Mutations in a nanobody designed against a Burkholderia histidine kinase

Target, a Burkholderia histidine kinase or one domain of it: MRTTKVIEETTVGSRSHVTEAPCDDTAQVIAAVERLNGIDRSTLVFDASDATVMTIGGGNDGRYVVFIASEIDAVLLNLATPEAPADETIELVTGGQRGGYPAQQCVDRATATRAAVYFVSTGGADPRLCWQTG

Starting nanobody, numbered sequentially along the chain: QVQLVESGGGLVQPGGSLRLSCVASGFTFGNYILNWFRQAPGKEREFVAGVLVYVNKLYYADSVKGRFTVSRDDAKNTVYLQMNSLKPEDTGVYYCKRIELFSGETLWGQGTQVTVSS

The two are predicted to dock like this:
Amino acid sequence: MRTTKVIEETTVGSRSHVTEAPCDDTAQVIAAVERLNGIDRSTLVFDASDATVMTIGGGNDGRYVVFIASEIDAVLLNLATPEAPADETIELVTGGQRGGYPAQQCVDRATATRAAVYFVSTGGADPRLCWQTG
Amino acid sequence: QVQLVESGGGLVQPGGSLRLSCVASGFTFGNYILNWFRQAPGKEREFVAGVLVYVNKLYYADSVKGRFTVSRDDAKNTVYLQMNSLKPEDTGVYYCKRIELFSGETLWGQGTQVTVSS
């Protein structure tokens, strides 16, 4: 598989605590997305090596932001929900910090999970989902 | 107003060391990627090393592994590149680049010259 590590963050007060584990299978990916809660777990990273990562933030109220970044391929992609209202903002917690995100850049758990499973297998963006450059 | 300023470049002999700094101003610590790139005359800009700051995940190009080290001082909003055992092929302009993780906003510094020569 393309992804070699899953990195999970837990926030305790103002400090983050990071754990890292090998990325072994699809069930592990699904569980990691499910553990995001926008409270003490608000950032999840899948490391595909070669400076290629998928980062998922949020989890509060079943909403997520999803990014793929690769410095070697000069790619930054955001997973999108183009049908969401263009002027709506959703509050999410990412990296332990509350922020406002355009609703069109937020996805539900099923969509975030599908994107993560595809990325772990391939190192890339699921072409059946909607991605926007940053 | 967000700005990145590199410093610490200069002329150094082969085998020498330099420490580059990338100082961010006009914003506080957040979720971002901070990378070092370099560009030699007549060549494409190439990735050197970087950090996903929030989870402190470090990345190095193969050509610099074991010689260069990325570190940071969050209180000063600064990321460092410690360059040891410098070689003539390390010569170039070194840039820092910041990518805001969830907005995708990208910012480049102005660059600092590193010359490794006798």

All structures and binding outcomes described here come from computation rather than measurement.

Round 1 introduces I99->M in CDR3 of the nanobody, which is predicted to destabilize the complex. Both side chains rest against target L76, so methionine finds no new partner, while binder Y54 loses its hydrogen bond to the backbone of target G96. The more flexible chain probably offers nothing in return for isoleucine's rigidity. The starting design remains the template.

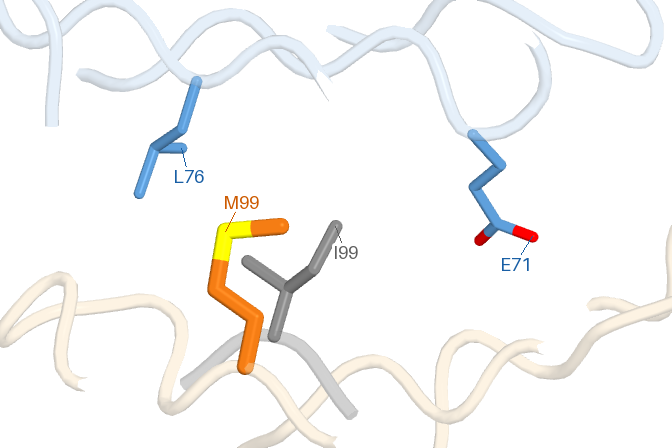
Binder I99->M near target E71 and L76, with the old side chain gray, the new one orange and target residues blue, as in all close-ups. Each close-up shows one of several predicted models, with close polar atoms joined by dashes; the text follows the consensus of the predictions, so the two can differ.

Round 2 combines N35->R in CDR1 with Y59->M in CDR2 and gives a poorer predicted binder. In the template, N35 hydrogen-bonds to target E71, and Y59 lies across target D47, A51 and V53. The mutant cannot be placed reliably on the target, so its contacts are unknown and neither mutation can be singled out. Both are dropped.

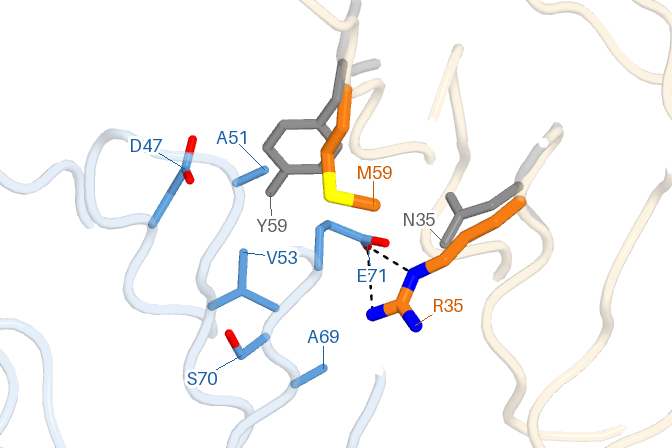
Binder N35->R and Y59->M with target D47, A51, V53 and E71.

With Y54->L in CDR2, the modelled interface improves in round 3. Leucine keeps tyrosine's contacts with target E9, T43 and G95, but gives up its hydrogen bonds to E9, T11 and the G95 and G96 backbone. Binder K57 also loses both an unfavorable approach to target K5 and a salt bridge to target E20. A compact aliphatic group may fit this spot well enough to outweigh the polar bonds. L54 enters the template.

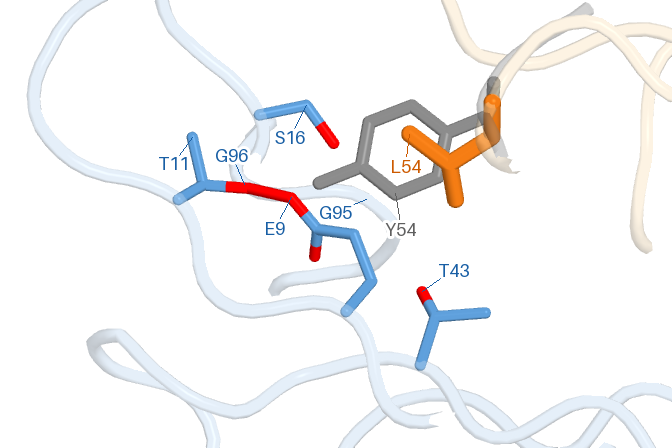
Binder Y54->L with target E9, T11, T43, G95 and G96.

Round 4 tests I33->P in CDR1, which is predicted to impair binding severely. I33 only grazes target F67 and A69, yet the mutant has no dependable binding geometry. Proline restricts the backbone and removes an amide hydrogen, so the cause may be a distorted nanobody more than a lost contact. I33 stays.

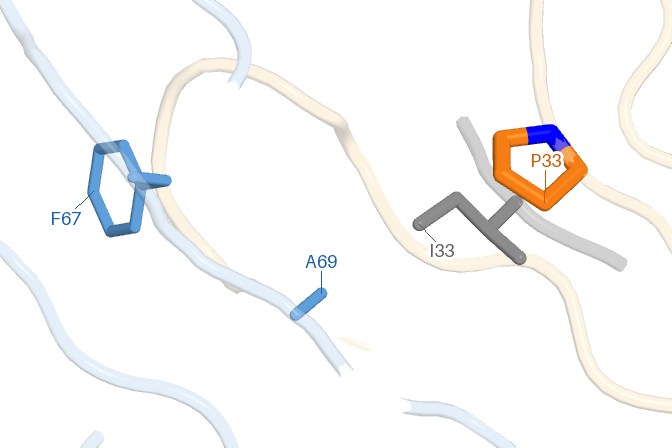
Binder I33->P with target F67 and A69.

Pairing V55->I in CDR2 with I99->T in CDR3 yields a poorer predicted binder in round 5. I55 still touches target I7 and V45 but loses V18, and the smaller, more polar T99 keeps target L76 but loses F67. Each site thus surrenders hydrophobic contact, although their separate effects are unresolved. The template is unchanged.

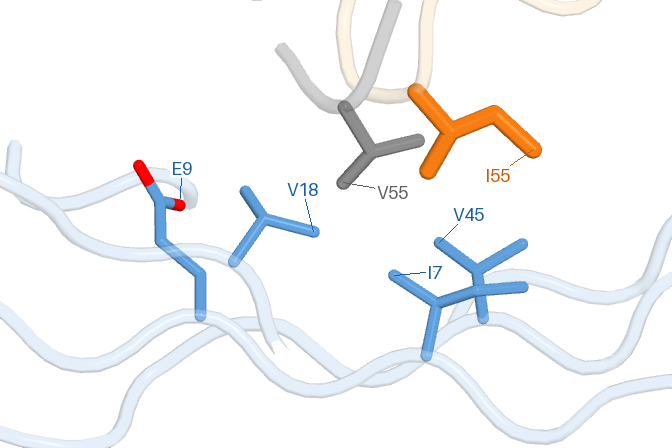
Binder V55->I with target I7, V18 and V45.

In round 6, I99->W is predicted to destabilize the complex greatly. Tryptophan retains target L76 and exchanges F67 for A69, and the nanobody shifts, separating binder F47 from target A51 and binder Y59 from target D50 and V53. The indole appears too large to fit without displacing its surroundings. Isoleucine is retained.

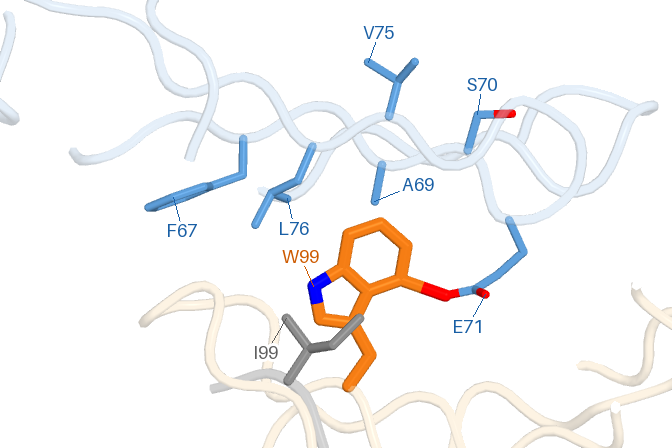
Binder I99->W with target F67, A69 and L76.

Round 7 makes two CDR2 mutations, V53->A and L54->Y, and the modelled interface deteriorates sharply. Binder V53 has no persistent target contact, whereas L54 meets target E9, T43 and G95. No reliable placement emerges for the mutant. It differs from the starting design, which did form a defined interface, only by A53, suggesting that valine supports the loop from within. Neither mutation is kept.

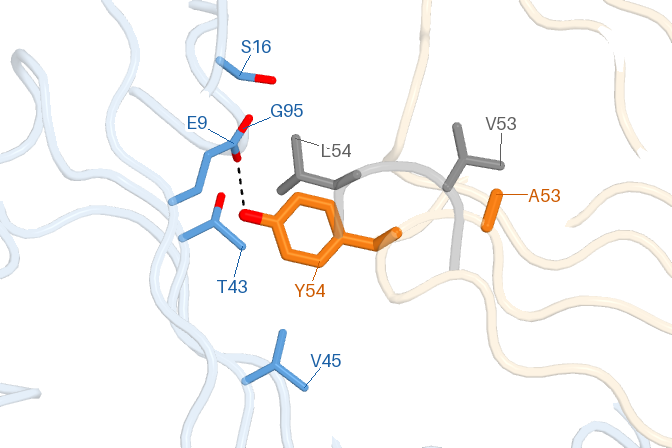
Binder V53->A and L54->Y with target E9, T43 and G95.

The CDR2 mutation L52->I in round 8 is predicted to stabilize the complex. The side chain switches from target V45 to target V53, another strand residue. In CDR3, binder F102 gains target G95 and the S103 backbone hydrogen-bonds to target N78, while binder N35 and L101 lose contact with target E71 and F67, respectively. The branched isoleucine may seat the nanobody more favorably against the sheet. I52 is carried forward.

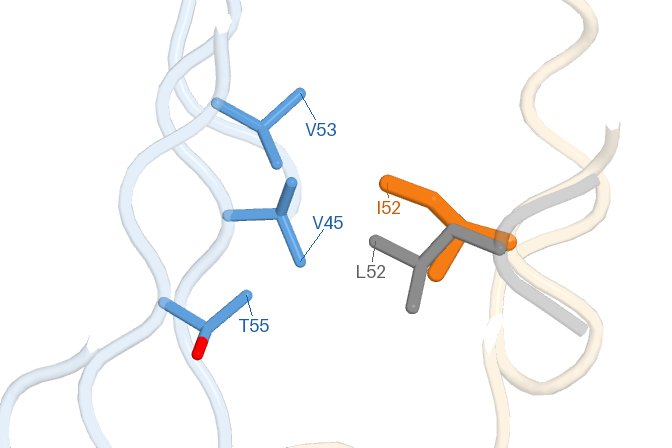
Binder L52->I with target V45, V53 and T55.

Round 9 joins L54->F in CDR2 to F102->V in CDR3, producing a much poorer predicted binder. Template F102 fills a broad site formed by target T43, T55, I56, G57, V65, T94, G95 and Y101. Valine would be expected to leave much of it empty, but the mutant's position is too uncertain to show this, and the exchange at 54 may also contribute. Both are discarded.

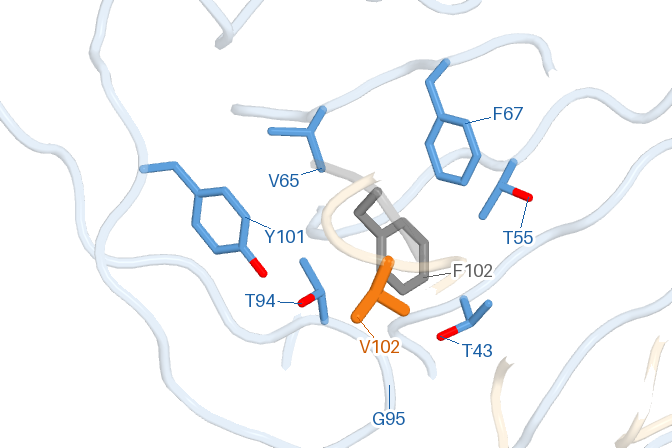
Binder F102->V with target T43, T55, V65, T94, G95 and Y101.

In round 10, I52->M in CDR2 is predicted to impair binding. Methionine extends beyond target V53 to reach V45 and T55, but binder L54 loses target E9 and binder K57 loses target I7, despite gaining a salt bridge to E20. The longer chain seems to add local contact at its neighbors' expense. I52 remains in the template.

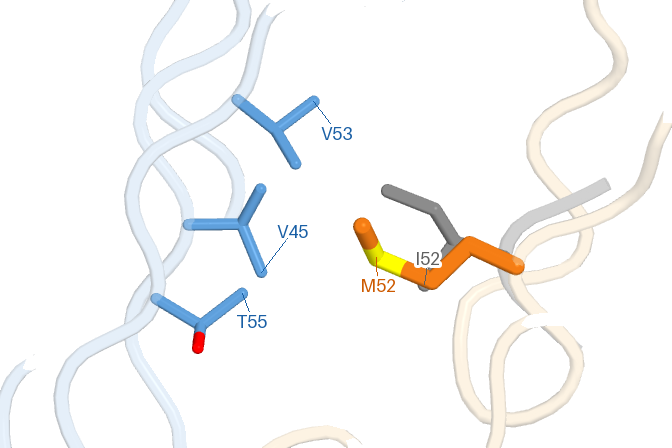
Binder I52->M with target V45, V53 and T55.

The CDR2 mutation Y59->K makes a poorer predicted binder in round 11. Lysine keeps target A51 and V53 but loses tyrosine's contact with D47, forming no salt bridge with that acid. Binder K57 pairs with target E20 but also approaches the like-charged target K5. A flat ring probably covers this patch better than a flexible cation, and Y59 is kept.

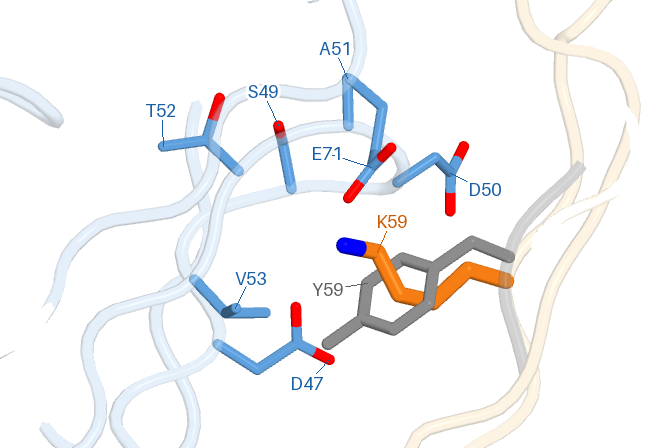
Binder Y59->K with target D47, A51 and V53.

With F102->W in CDR3, the modelled interface deteriorates in round 12. Tryptophan occupies nearly the same site, losing target G95 but adding a hydrogen bond to target T94 and a backbone bond to target Q105. However, binder N31 trades the target T94 backbone for Q97, and binder S103 loses its bond to target N78. The larger ring may disturb the site's rim. The template keeps phenylalanine.

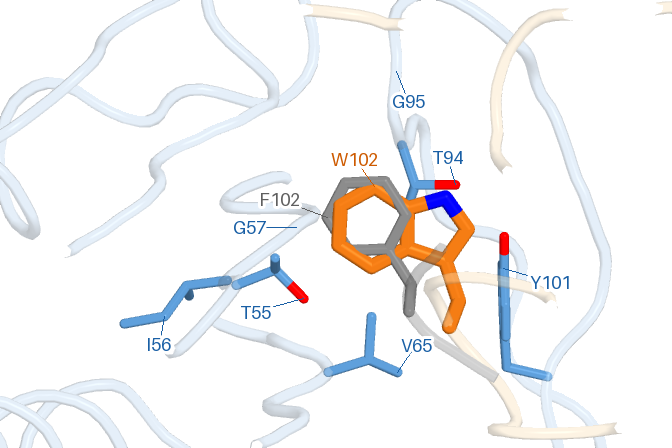
Binder F102->W with target T55, I56, G57, V65, T94 and Y101.

Round 13 applies L54->F alone, which is predicted to destabilize the complex markedly. Phenylalanine touches target E9, T43 and G95 just as leucine does, but binder V55, F102 and S103 lose their links to target V45, G95 and N78, respectively. As leucine also surpasses tyrosine here, the site appears to disfavor aromatic bulk. This mutation could account for much of the round 9 result, though here a defined interface survives. L54 stays.

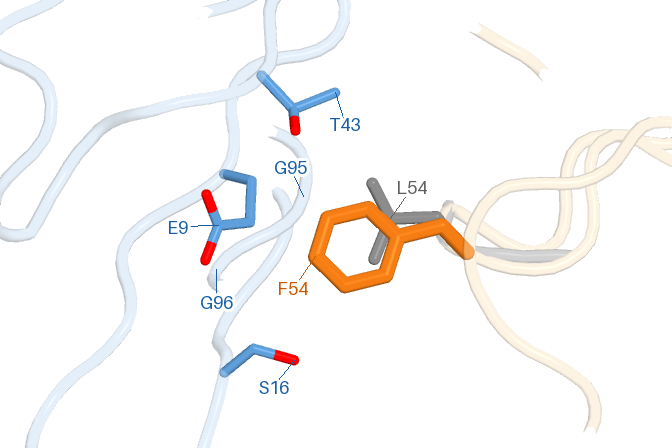
Binder L54->F with target E9, T43 and G95.

In round 14, L101->Y in CDR3 is predicted to impair binding substantially. The tyrosine keeps target T55 and adds F67, but binder F102 loses target G95, and binder K57 and Y59 lose contact with target I7 and D47, respectively. Accommodating the ring may pry other parts of the interface apart. Leucine is retained.

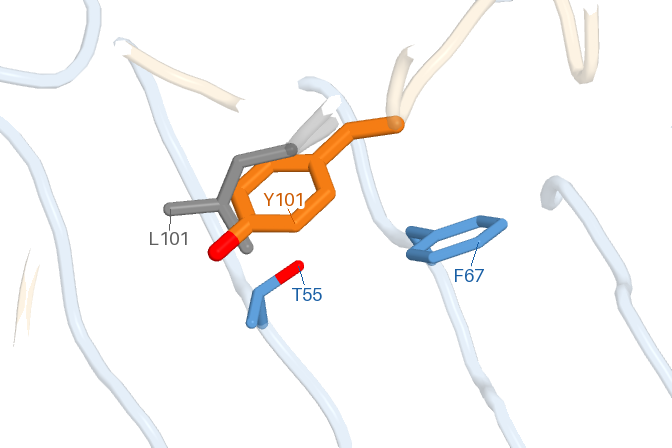
Binder L101->Y with target T55 and F67.

Round 15 introduces N35->I in CDR1, and the result is a poorer predicted binder. Asparagine only brushes target E71, whereas isoleucine lies against target I72 and D73. Binder F37 and F47 leave E71, and binder K97 forms a salt bridge to target D73. Placing a nonpolar group beside this acidic loop may be costly, but the contacts do not clearly explain the decline. N35 is kept.

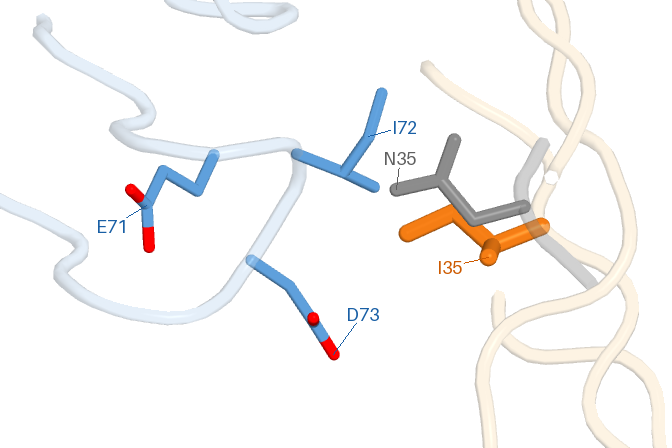
Binder N35->I with target E71, I72 and D73.

Round 16 combines G30->R and Y32->S in CDR1, and is predicted to improve binding. Neither original residue holds a lasting target contact, nor does S32. R30 forms a salt bridge with target E9, touches S16 and hydrogen-bonds to the G95 backbone. Binder T28 gains target Q97, N31 moves its bond from the target T94 backbone to that of G95, and N35 bonds to target D73. Arginine's reach and charge offer a plausible explanation, but the mutations are not tested separately. Both enter the template.

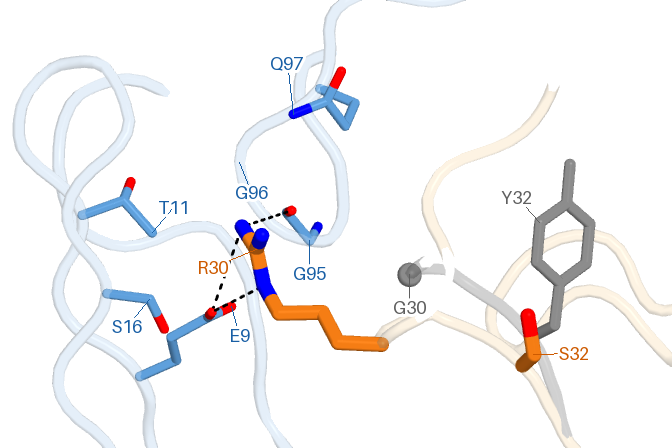
Binder G30->R and Y32->S with target E9, S16, G95 and Q97.

With S103->W and T106->W in CDR3, the modelled interface deteriorates in round 17. W103 preserves the backbone bond to target N78 and adds contact with target Y101, P102 and Q105, while W106, like threonine, only skims target L76, and now also G134. Binder L54 loses target V18. These changes do not readily explain the outcome or implicate either tryptophan alone. Neither is adopted.

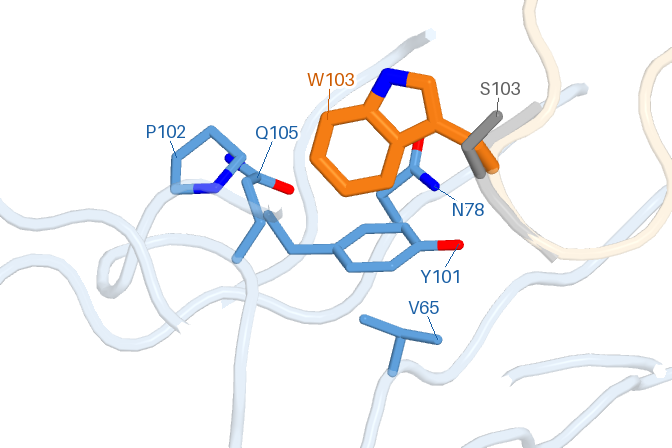
Binder S103->W with target N78, Y101, P102 and Q105.

In round 18, G104->S in CDR3 is predicted to destabilize the complex. Glycine sits lightly against target F67, L76 and N78; serine presses on F67 and G134 and hydrogen-bonds to N78. Yet binder N35, F37 and K97 all lose their interactions with target D73. Even a small side chain may alter how this loop seats, and glycine is retained.

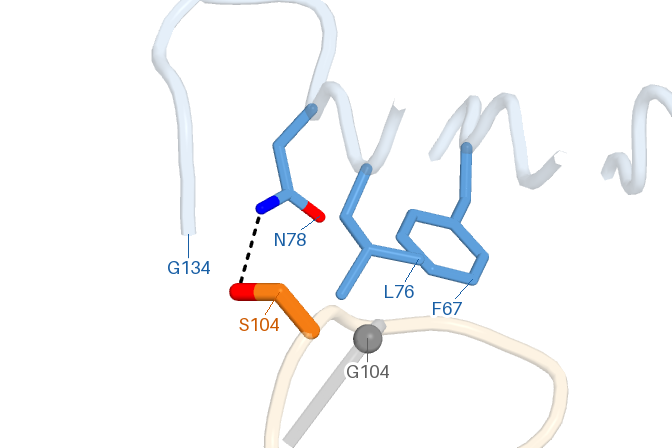
Binder G104->S with target F67, L76, N78 and G134.

The best design is the round 16 template, carrying G30->R, Y32->S, L52->I and Y54->L. It has a confidently modelled interface and is a far better predicted binder than the starting nanobody.

Final nanobody: QVQLVESGGGLVQPGGSLRLSCVASGFTFRNSILNWFRQAPGKEREFVAGVIVLVNKLYYADSVKGRFTVSRDDAKNTVYLQMNSLKPEDTGVYYCKRIELFSGETLWGQGTQVTVSS

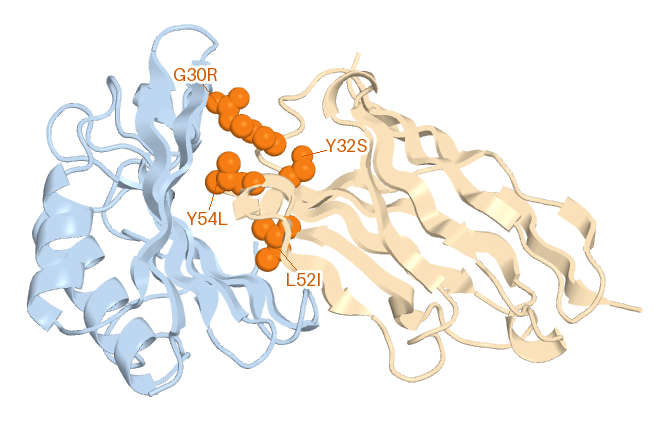
The final complex, with the target pale blue, the binder pale orange and side chains that differ from the start shown as orange spheres.

The predictions favor a binder that covers the target's sheet with closely fitted hydrophobic side chains. Phenylalanine at binder position 102 fills the site around target T55, I56, G57 and T94, supported by L101 on target T55, I99 on target F67 and L76, and a backbone bond from S103 to target N78. In CDR2, the preferred residues are isoleucine at 52 against target V53, leucine at 54 against target V18, valine at 55 against target I7, and tyrosine at 59 against target A51 and I72.

Around this core, the favored model meets target acids with basic or polar groups: binder R30, introduced together with S32, pairs with target E9, K57 with target D47, and K97 and N35 with target D73. Binder T28 and N31 hydrogen-bond to target Q97 and G95, and framework F37 and F47 lean on the loop bearing target I72 and D73.

The predictions disfavor aromatic rings at binder positions 54, 99 and 101, tryptophan at 102, methionine at 52 or 99, lysine at 59 and isoleucine at 35. They also favor preserving binder I33, V53 and G104, which make little direct contact but may maintain loop shape. An added local contact often fails to improve predicted binding when contacts elsewhere are lost.